The target is lysozyme from Alphaproteobacteria; the chain shown may be a single domain of it.

Target sequence: MIVSEEGLEFLVEEEGKEYKAYPDPGPSGYPWTIGVGHTGADVYPGLVWTDEQIREALINDAAVAGSIVNGHVTVPLTQSQFDALVSFVFNIGQGIPGQRDGFVWLRSGYHSTMLRKLNAGDYKGAADEFPKWANPPLPGLIRRRAKEREMFLRGIV
Starting binder sequence, the first parent sequence: MSDYYAGISFLDLISEEGAERTAPRGRGTSPRSRRLRRQALEVAQRAQITDSPRQERLAERASRRSFEVLRDAEGAEFERLLEQYVATMRRILA

Predicted complex (target, then binder):
Amino acid sequence: MIVSEEGLEFLVEEEGKEYKAYPDPGPSGYPWTIGVGHTGADVYPGLVWTDEQIREALINDAAVAGSIVNGHVTVPLTQSQFDALVSFVFNIGQGIPGQRDGFVWLRSGYHSTMLRKLNAGDYKGAADEFPKWANPPLPGLIRRRAKEREMFLRGIV
Amino acid sequence: MSDYYAGISFLDLISEEGAERTAPRGRGTSPRSRRLRRQALEVAQRAQITDSPRQERLAERASRRSFEVLRDAEGAEFERLLEQYVATMRRILA
Repeated sequence: MIVSEEGLEFLVEEEGKEYKAYPDPGPSGYPWTIGVGHTGADVYPGLVWTDEQIREALINDAAVAGSIVNGHVTVPLTQSQFDALVSFVFNIGQGIPGQRDGFVWLRSGYHSTMLRKLNAGDYKGAADEFPKWANPPLPGLIRRRAKEREMFLRGIV
Repeated sequence: MSDYYAGISFLDLISEEGAERTAPRGRGTSPRSRRLRRQALEVAQRAQITDSPRQERLAERASRRSFEVLRDAEGAEFERLLEQYVATMRRILA
């Protein structure tokens, strides 16, 4: 599956859009960011993107998140469910055993509870995991997880 | 069962009240650590009431990044990382 246009619009809304590269606010100043949450070796001080460059990077970055969802989810997804999971992976990442919790991997080396419930066919149980990934519990992150859960549940009732 | 993120909140990690829940070995109980925890909680609370969507997104990013390193840190390293968090958040919210 690939992310829909509505899914891309959701990412722009939640991540924001920047035409000029800006440094990380932390002490190192890295990584530099541009567009819709885009980081990488292609981002450097003074870089300016057009709308076309921002959209191309967003489509490619969303496709990377989509490939993680496609590679690990073994049950059918609606477009809304796929888009919600892409947004989640885009924000949280896939995780790294021993290092970082994410959509696929917990630090423990187990799969996330969300992924395990989803692959067991428990769509409602998987949806209820989204709010648990609001750490720190800042209002923006809480709202985003709630919107992702709503998008995931669309048409399941 | 909840994932690790659901088991320990960032606010528990940085607050004086949460120190006993997250650090059974007494992580962050020095006078300096207690002061830094109060400052960190203050800037986290300021981020909750900001009117700026840009400040809100940057504060969220800074807080998540800090959580990833603080949860494994102890002693002087914890204090150093917490001080960096406070400085970063003040810069974002200025």

Everything said here about structure and binding rests on computational prediction, not on measurement.

The first round makes two replacements in the binder, Leu11Phe in helix 1 and Ser66Tyr in helix 4; against the target, the pair is predicted to improve on the parent sequence. Residue 11 touches the target's Pro137 before and after. Ser66 has no steady partner, whereas Tyr66 lies against Gly26 and Pro27 of the target. This new aromatic contact with a proline is a plausible source of the gain, although the two replacements are not tested apart. Both are carried forward.

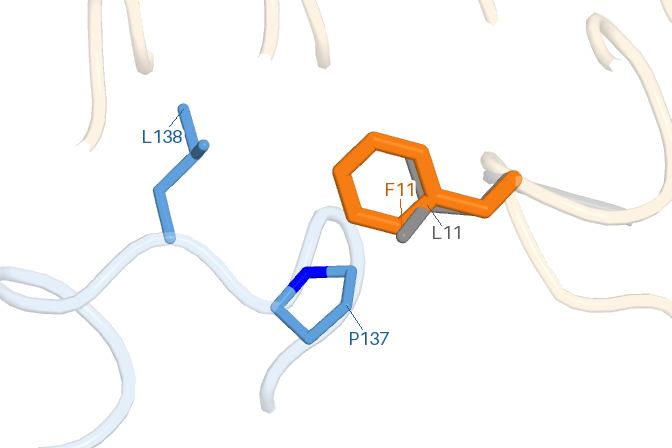
Leu11Phe, with the old side chain in gray, the new one in orange and the target's Pro137 and Leu138 in blue. The close-ups each come from a single predicted structure, whose polar contacts are dashed; the text counts only contacts that most of the models share.

The second round revisits the same positions with Phe11Trp and Tyr66Leu, and the combination is best seen as a predicted loss for binding. Trp11 still rests on Pro137, but Leu66 reaches no target residue steadily, so the contact with Gly26 and Pro27 disappears. Leucine has no aromatic ring to offer this glycine-proline surface, which may be the reason. The backbone of the binder's Ile8 also loses its hydrogen bond to the target's Asn135. The parent sequence keeps Phe11 and Tyr66.

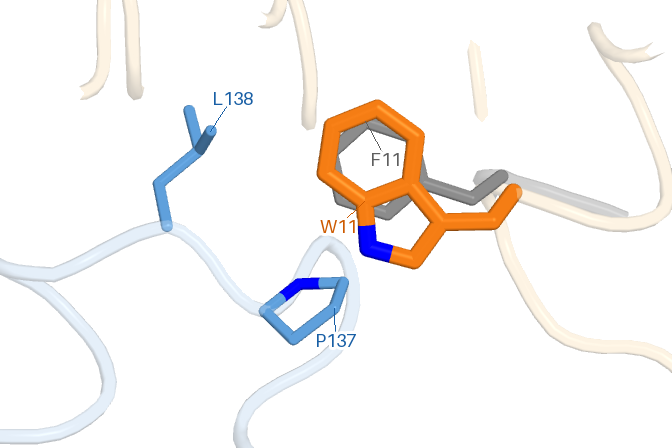
Phe11Trp, shown with the target's Pro137 and Leu138.

Round three combines Tyr4Phe, in the N-terminal loop, with Ala62Leu, in helix 4. Benchmarked against the parent sequence, this variant is predicted to rank lower. Tyr4 contacts Asp101, Trp133 and Asn135 of the target; Phe4 keeps the last two and loses Asp101. Residue 62 touches Pro25 in either form. The missing hydroxyl of phenylalanine may matter beside the polar Asp101, but the larger Leu62 cannot be excluded as the cause. Neither replacement is kept.

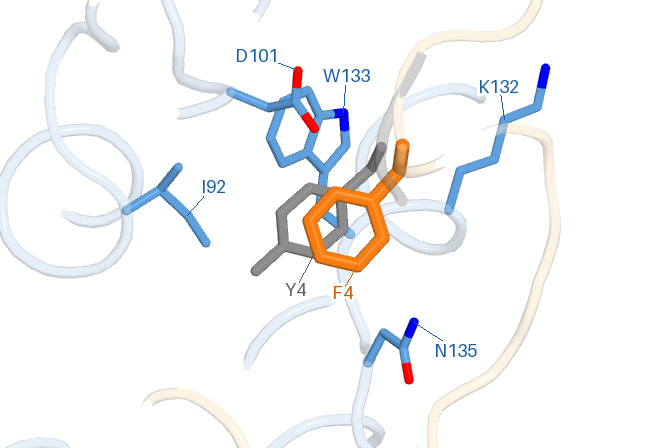
Tyr4Phe, shown with the target's Ile92, Asp101, Lys132, Trp133 and Asn135.

Round four places Ala59Leu and Ala62His together in helix 4. If the binder acquires both, the complex is expected to be about as stable as before. Residue 59 stays at the margin of the target's Leu138 with either side chain. His62 keeps the contact with Pro25 and adds a hydrogen bond to Asp24. Elsewhere, Gln48 loses Leu138 and Glu60 loses its hydrogen bond to the backbone of Gly140, so gains and losses may simply cancel. The parent sequence is unchanged.

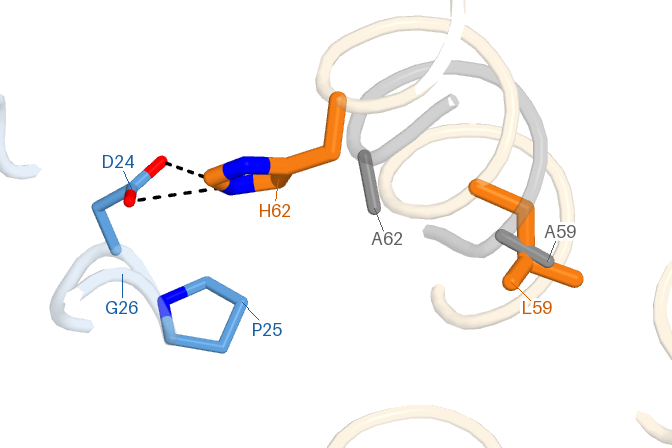
Ala62His and Ala59Leu, shown with the target's Asp24, Pro25 and Gly26.

Round five changes two acidic residues of helix 4, Glu56Leu and Glu60Lys, and a quick reading of the prediction is that they hurt binding. The side chain of Glu56 hydrogen-bonds to the backbone of the target's Gly140 and forms a salt bridge with Arg143; Leu56 has no steady contact. Lys60 still touches Leu138 and Gly140 but gives up the hydrogen bonds of Glu60 to the backbone of Gly140 and Leu141. Losing several polar contacts at once is a likely reason. Both glutamates stay.

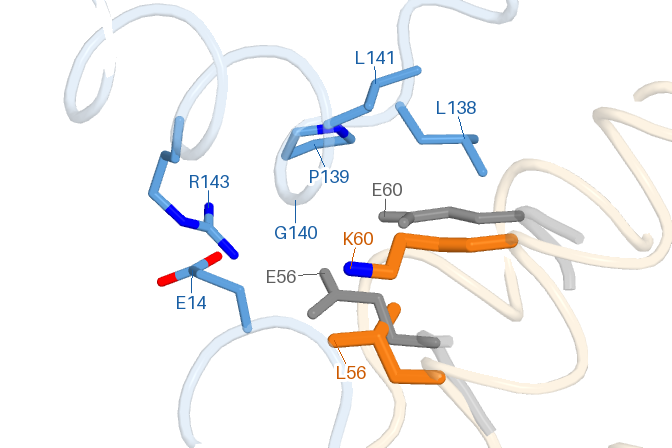
Glu60Lys and Glu56Leu, shown with the target's Glu14, Leu138, Pro139, Gly140, Leu141 and Arg143.

Round six pairs Asp3Val, in the N-terminal loop, with Glu60Trp, in helix 4; for this variant, the predicted affinity holds roughly steady. Asp3 touches Leu106 and Thr113 and hydrogen-bonds to Thr113, though it also sits near the like-charged Glu129. Val3 makes no steady contact. Trp60, in contrast, spreads over Asn91, Ile92, Pro136, Leu138 and Leu141 of the target, and this broad aromatic contact may offset what is lost at position 3. The parent sequence remains in place.

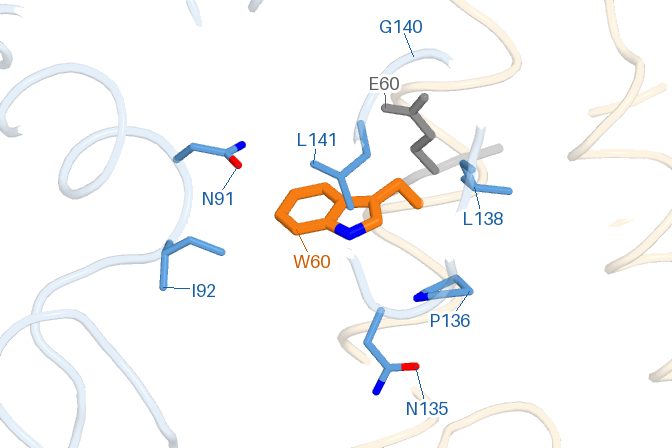
Glu60Trp, shown with the target's Asn91, Ile92, Asn135, Pro136, Leu138, Gly140 and Leu141.

Round seven introduces Tyr4Trp in the loop and Arg64Thr in helix 4; against the target, this binder is predicted to show no clear change from the parent sequence. Trp4 retains Asp101 and Trp133 but leaves Asn135. Arg64 hydrogen-bonds to Asn91 and rests on Pro136, while Thr64 is only marginally close to Asn135 and Pro136. Arg64 also lies near the target's Arg145, so relief from like charges may balance the lost contacts. Neither replacement is adopted.

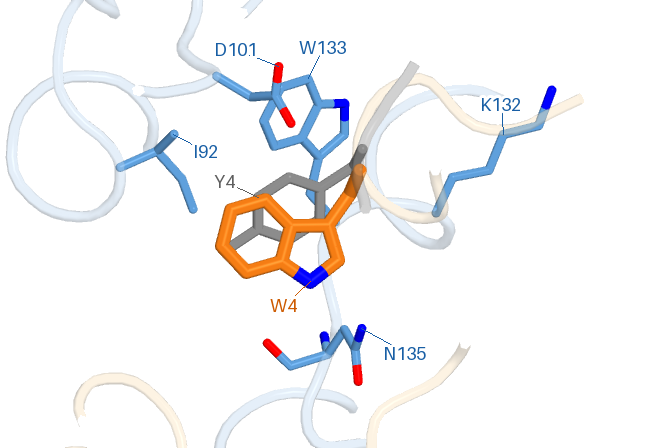
Tyr4Trp, shown with the target's Ile92, Asp101, Lys132, Trp133 and Asn135.

Round eight tests Glu56Trp and Arg71His, both in helix 4, and the pair is best regarded as a predicted non-event for binding. Trp56 sits against Gly140 but loses the hydrogen bond to its backbone and the salt bridge with Arg143. Arg71 lies along the target's like-charged Arg107; His71 hydrogen-bonds to that residue instead. Less charge repulsion at position 71 may compensate for the polar contacts lost at 56. The parent sequence stands.

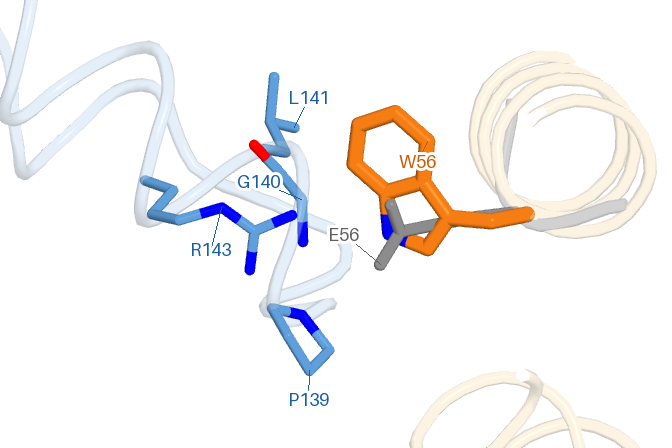
Glu56Trp, shown with the target's Pro139, Gly140, Leu141 and Arg143.

Round nine combines Glu60Arg and Val69Asp, again in helix 4. Benchmarked against the parent sequence, the variant is predicted to rank far lower. Arg60 keeps Leu138 and Leu141 but loses Gly140 and the backbone hydrogen bonds. Val69 rests on the target's Pro27, whereas Asp69 has no steady contact; a charged side chain is poorly suited to a nonpolar proline. Arg61 and Ala62 also lose Pro25. How the damage divides between the two replacements is unknown, and both are dropped.

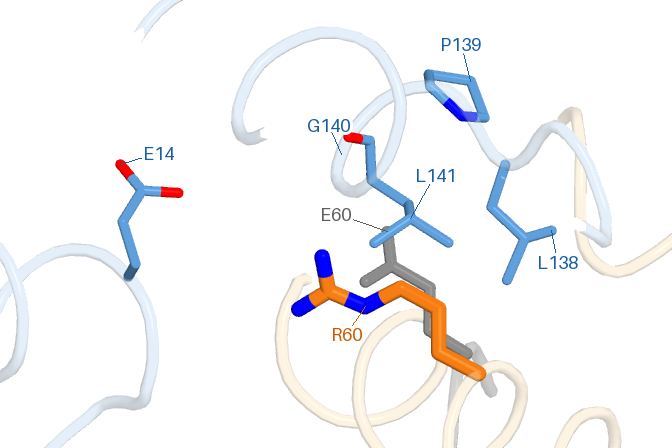
Glu60Arg, shown with the target's Glu14, Leu138, Pro139, Gly140 and Leu141.

Round ten brings Phe11Ala in helix 1 and Ser63Gln in helix 4. With both in place, the complex is expected to be more stable. Ala11 gives up the contact with Pro137, while residue 63 touches Pro136 before and after. Nearby, the side chain of Gln48 gains a hydrogen bond to the backbone of Pro137, and Tyr4 gains Ile92; Glu56, however, loses its salt bridge with Arg143. These mixed changes do not clearly explain the gain. Ala11 and Gln63 join Tyr66 in the parent sequence.

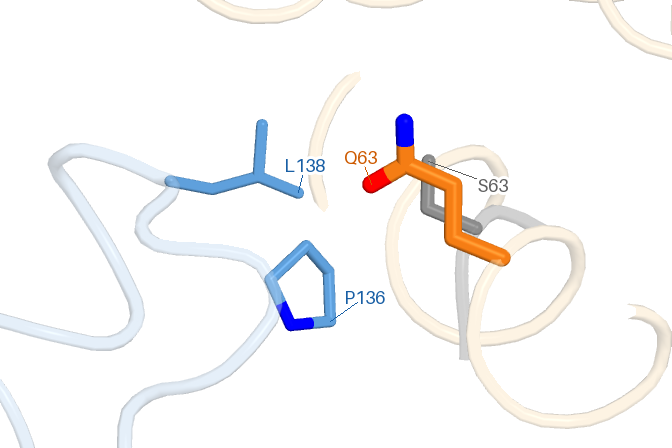
Ser63Gln, shown with the target's Pro136 and Leu138.

Round eleven makes the replacements Asp3Asn and Tyr66Met, and a quick reading is that they hurt predicted binding badly. The binder shifts on the target. Asn3 loses Leu106 and Thr113, including the hydrogen bonds, and touches Trp133 instead. Met66 loses Pro27 and stays only marginally near Pro25 and Gly26. Methionine's lack of an aromatic ring is one possible reason, though the change at position 3 and the shift blur the picture. Asp3 and Tyr66 are retained.

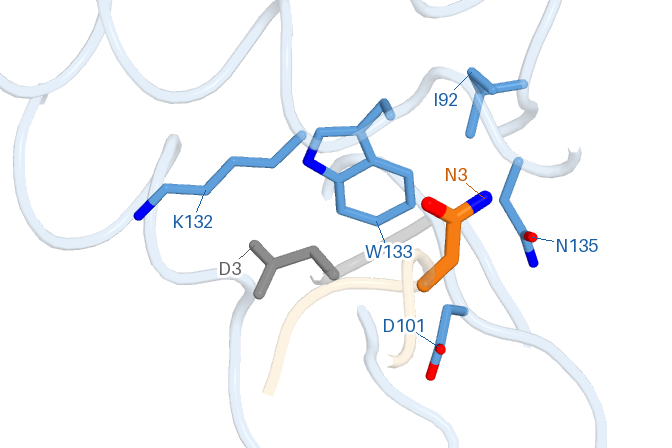
Asp3Asn, with the old binder laid onto the new pose, shown with the target's Ile92, Asp101, Lys132, Trp133 and Asn135.

Round twelve joins Arg57Pro to Ala59Leu in helix 4, and for this variant the predicted affinity declines. The side chain of Arg57 hydrogen-bonds to the backbone of the target's Glu15 and lies against that residue; Pro57 scarcely reaches it. Residue 59 again stays at the edge of Leu138. Proline generally fits poorly inside a helix, which may add to the lost contact. The parent sequence is kept.

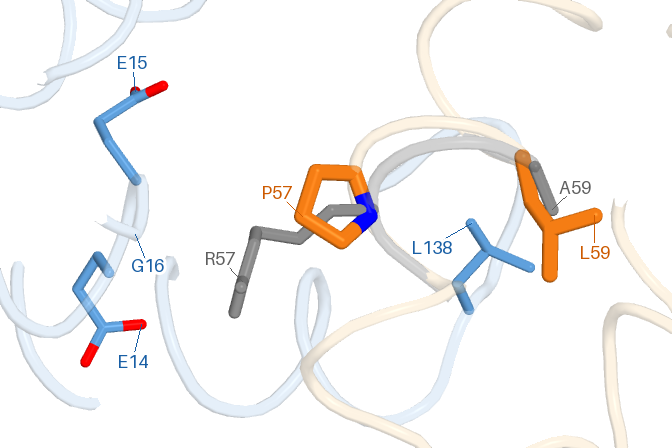
Arg57Pro and Ala59Leu, shown with the target's Glu14, Glu15, Gly16 and Leu138.

Round thirteen makes the replacements Gln48Leu in helix 3 and Glu56Asp in helix 4; against the target, the result is a predicted regression from the parent sequence. Gln48 hydrogen-bonds to the backbone of Pro137 and touches Leu138, while Leu48 moves to Pro139. Asp56 forms a salt bridge with Arg143 but loses Leu138 and the hydrogen bond to the backbone of Gly140. Leucine's side chain cannot hydrogen-bond, a probable part of the cost. Neither replacement is carried forward.

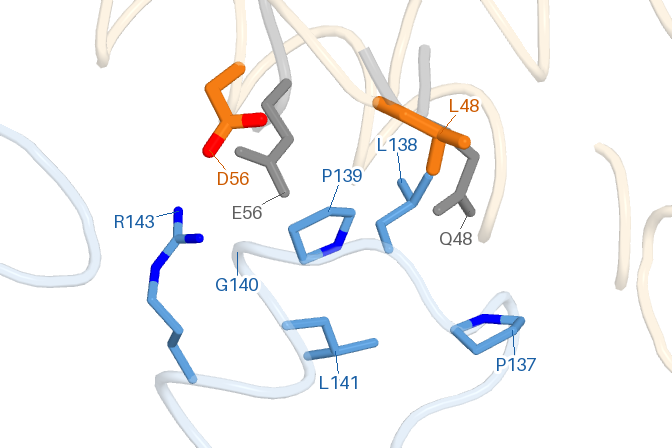
Glu56Asp and Gln48Leu, shown with the target's Pro137, Leu138, Pro139, Gly140, Leu141 and Arg143.

Round fourteen sets Tyr4Asp in the loop beside Gln63Phe in helix 4, a combination best read as a predicted loss for binding. Tyr4 contacts Ile92, Asp101, Trp133 and Asn135; Asp4 is left only marginally near Asp101, and two negative charges there are unfavorable. Phe63 keeps Pro136 and adds Asn135. The binder also shifts, so the loss cannot be assigned to one position. Tyr4 and Gln63 remain.

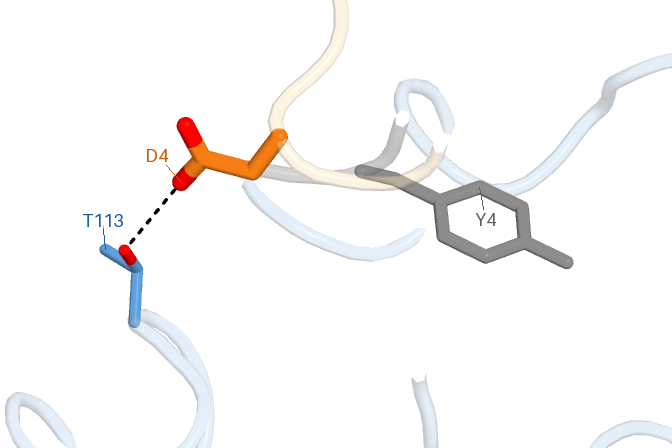
Tyr4Asp, with the old binder laid onto the new pose, shown with the target's Thr113.

Round fifteen puts two tyrosines into helix 4, Glu56Tyr and Ala62Tyr. Benchmarked against the parent sequence, this variant is predicted to rank far lower. Glu56 touches Leu138 and hydrogen-bonds to the backbone of Gly140, and Ala62 rests on Pro25. For the new variant the predicted placement is too uncertain for contacts to be read, so they cannot explain the result. Both replacements are rejected.

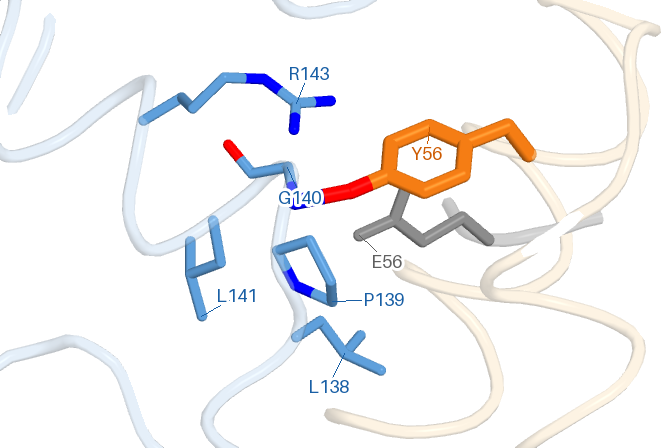
Glu56Tyr, shown with the target's Leu138, Pro139, Gly140, Leu141 and Arg143.

Round sixteen combines Glu60Ala with Tyr66Arg in helix 4, and with both the complex is expected to be much less stable. Glu60 lies against Leu138 and Leu141, but Ala60 is only peripheral to Pro136 and Leu138. Arg66 likewise has just a weak hold on Gly26 and Pro27, where Tyr66 sits firmly. Tyr4 loses Ile92 and Asn135 as well. The short alanine and the nonaromatic arginine may both contribute. The parent sequence stays as it was.

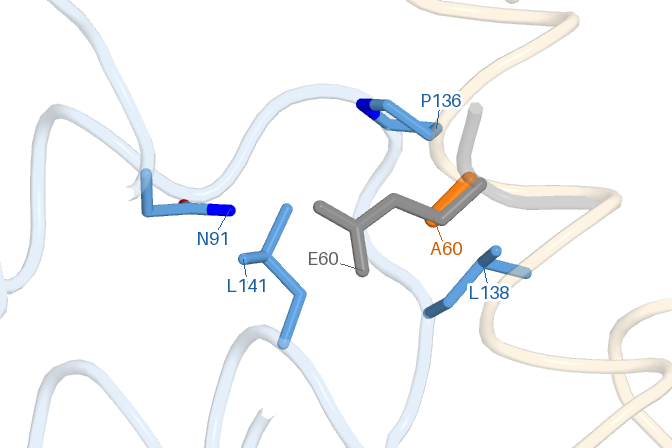
Glu60Ala, shown with the target's Asn91, Pro136, Leu138 and Leu141.

The best design overall is therefore the parent sequence set in round ten, which carries Leu11Ala, Ser63Gln and Ser66Tyr relative to the start. It is predicted to rank far above the starting design, with a confidently modelled interface.

Best binder sequence: MSDYYAGISFADLISEEGAERTAPRGRGTSPRSRRLRRQALEVAQRAQITDSPRQERLAERAQRRYFEVLRDAEGAEFERLLEQYVATMRRILA

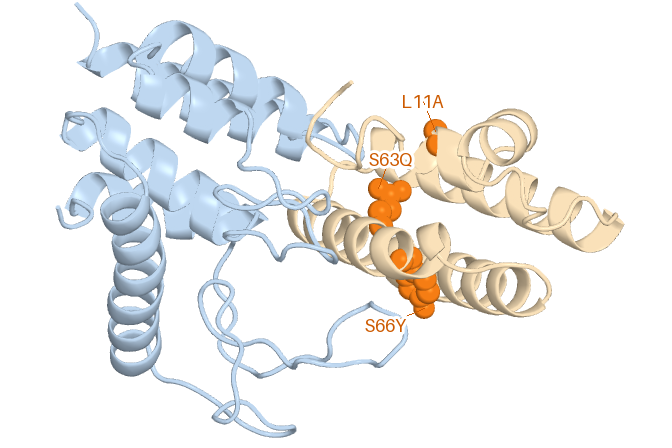
The whole final complex, with the target in pale blue, the binder in pale orange and the side chains that differ from the start as orange spheres.

Taken together, the predictions favor a binder whose helix 4 carries most of the interface, supported by the N-terminal loop and Gln48. Against the target's Gly26 and Pro27, position 66 favors tyrosine: leucine, methionine and arginine all appear in weaker variants, though always with a partner replacement. Val69 supplies a nonpolar contact to Pro27, where aspartate is best avoided. Beside Pro25, position 62 accepts alanine or histidine, while leucine and tyrosine occur only in losing pairs.

Around Asp101 and Trp133, position 4 favors tyrosine, with tryptophan tolerated; phenylalanine and aspartate fare worse. Along target residues 137 to 141, the predictions favor glutamine at 48 and glutamate at 56. Position 60 suits glutamate or tryptophan, rather than lysine, arginine or alanine. Arg57 serves Glu15, and proline there is unpromising. Position 11 does not need bulk, since alanine belongs to the best design. Asp3 is worth keeping, but its importance is unsettled: valine appears in a neutral pair and asparagine in a much weaker one. Salt bridges from Arg54 to Glu18, Arg65 to Asp24, Glu68 to Arg100 and Asp72 to Arg107 are present in the final model, but no replacement tests them directly. Because every round changes two residues, these preferences remain provisional.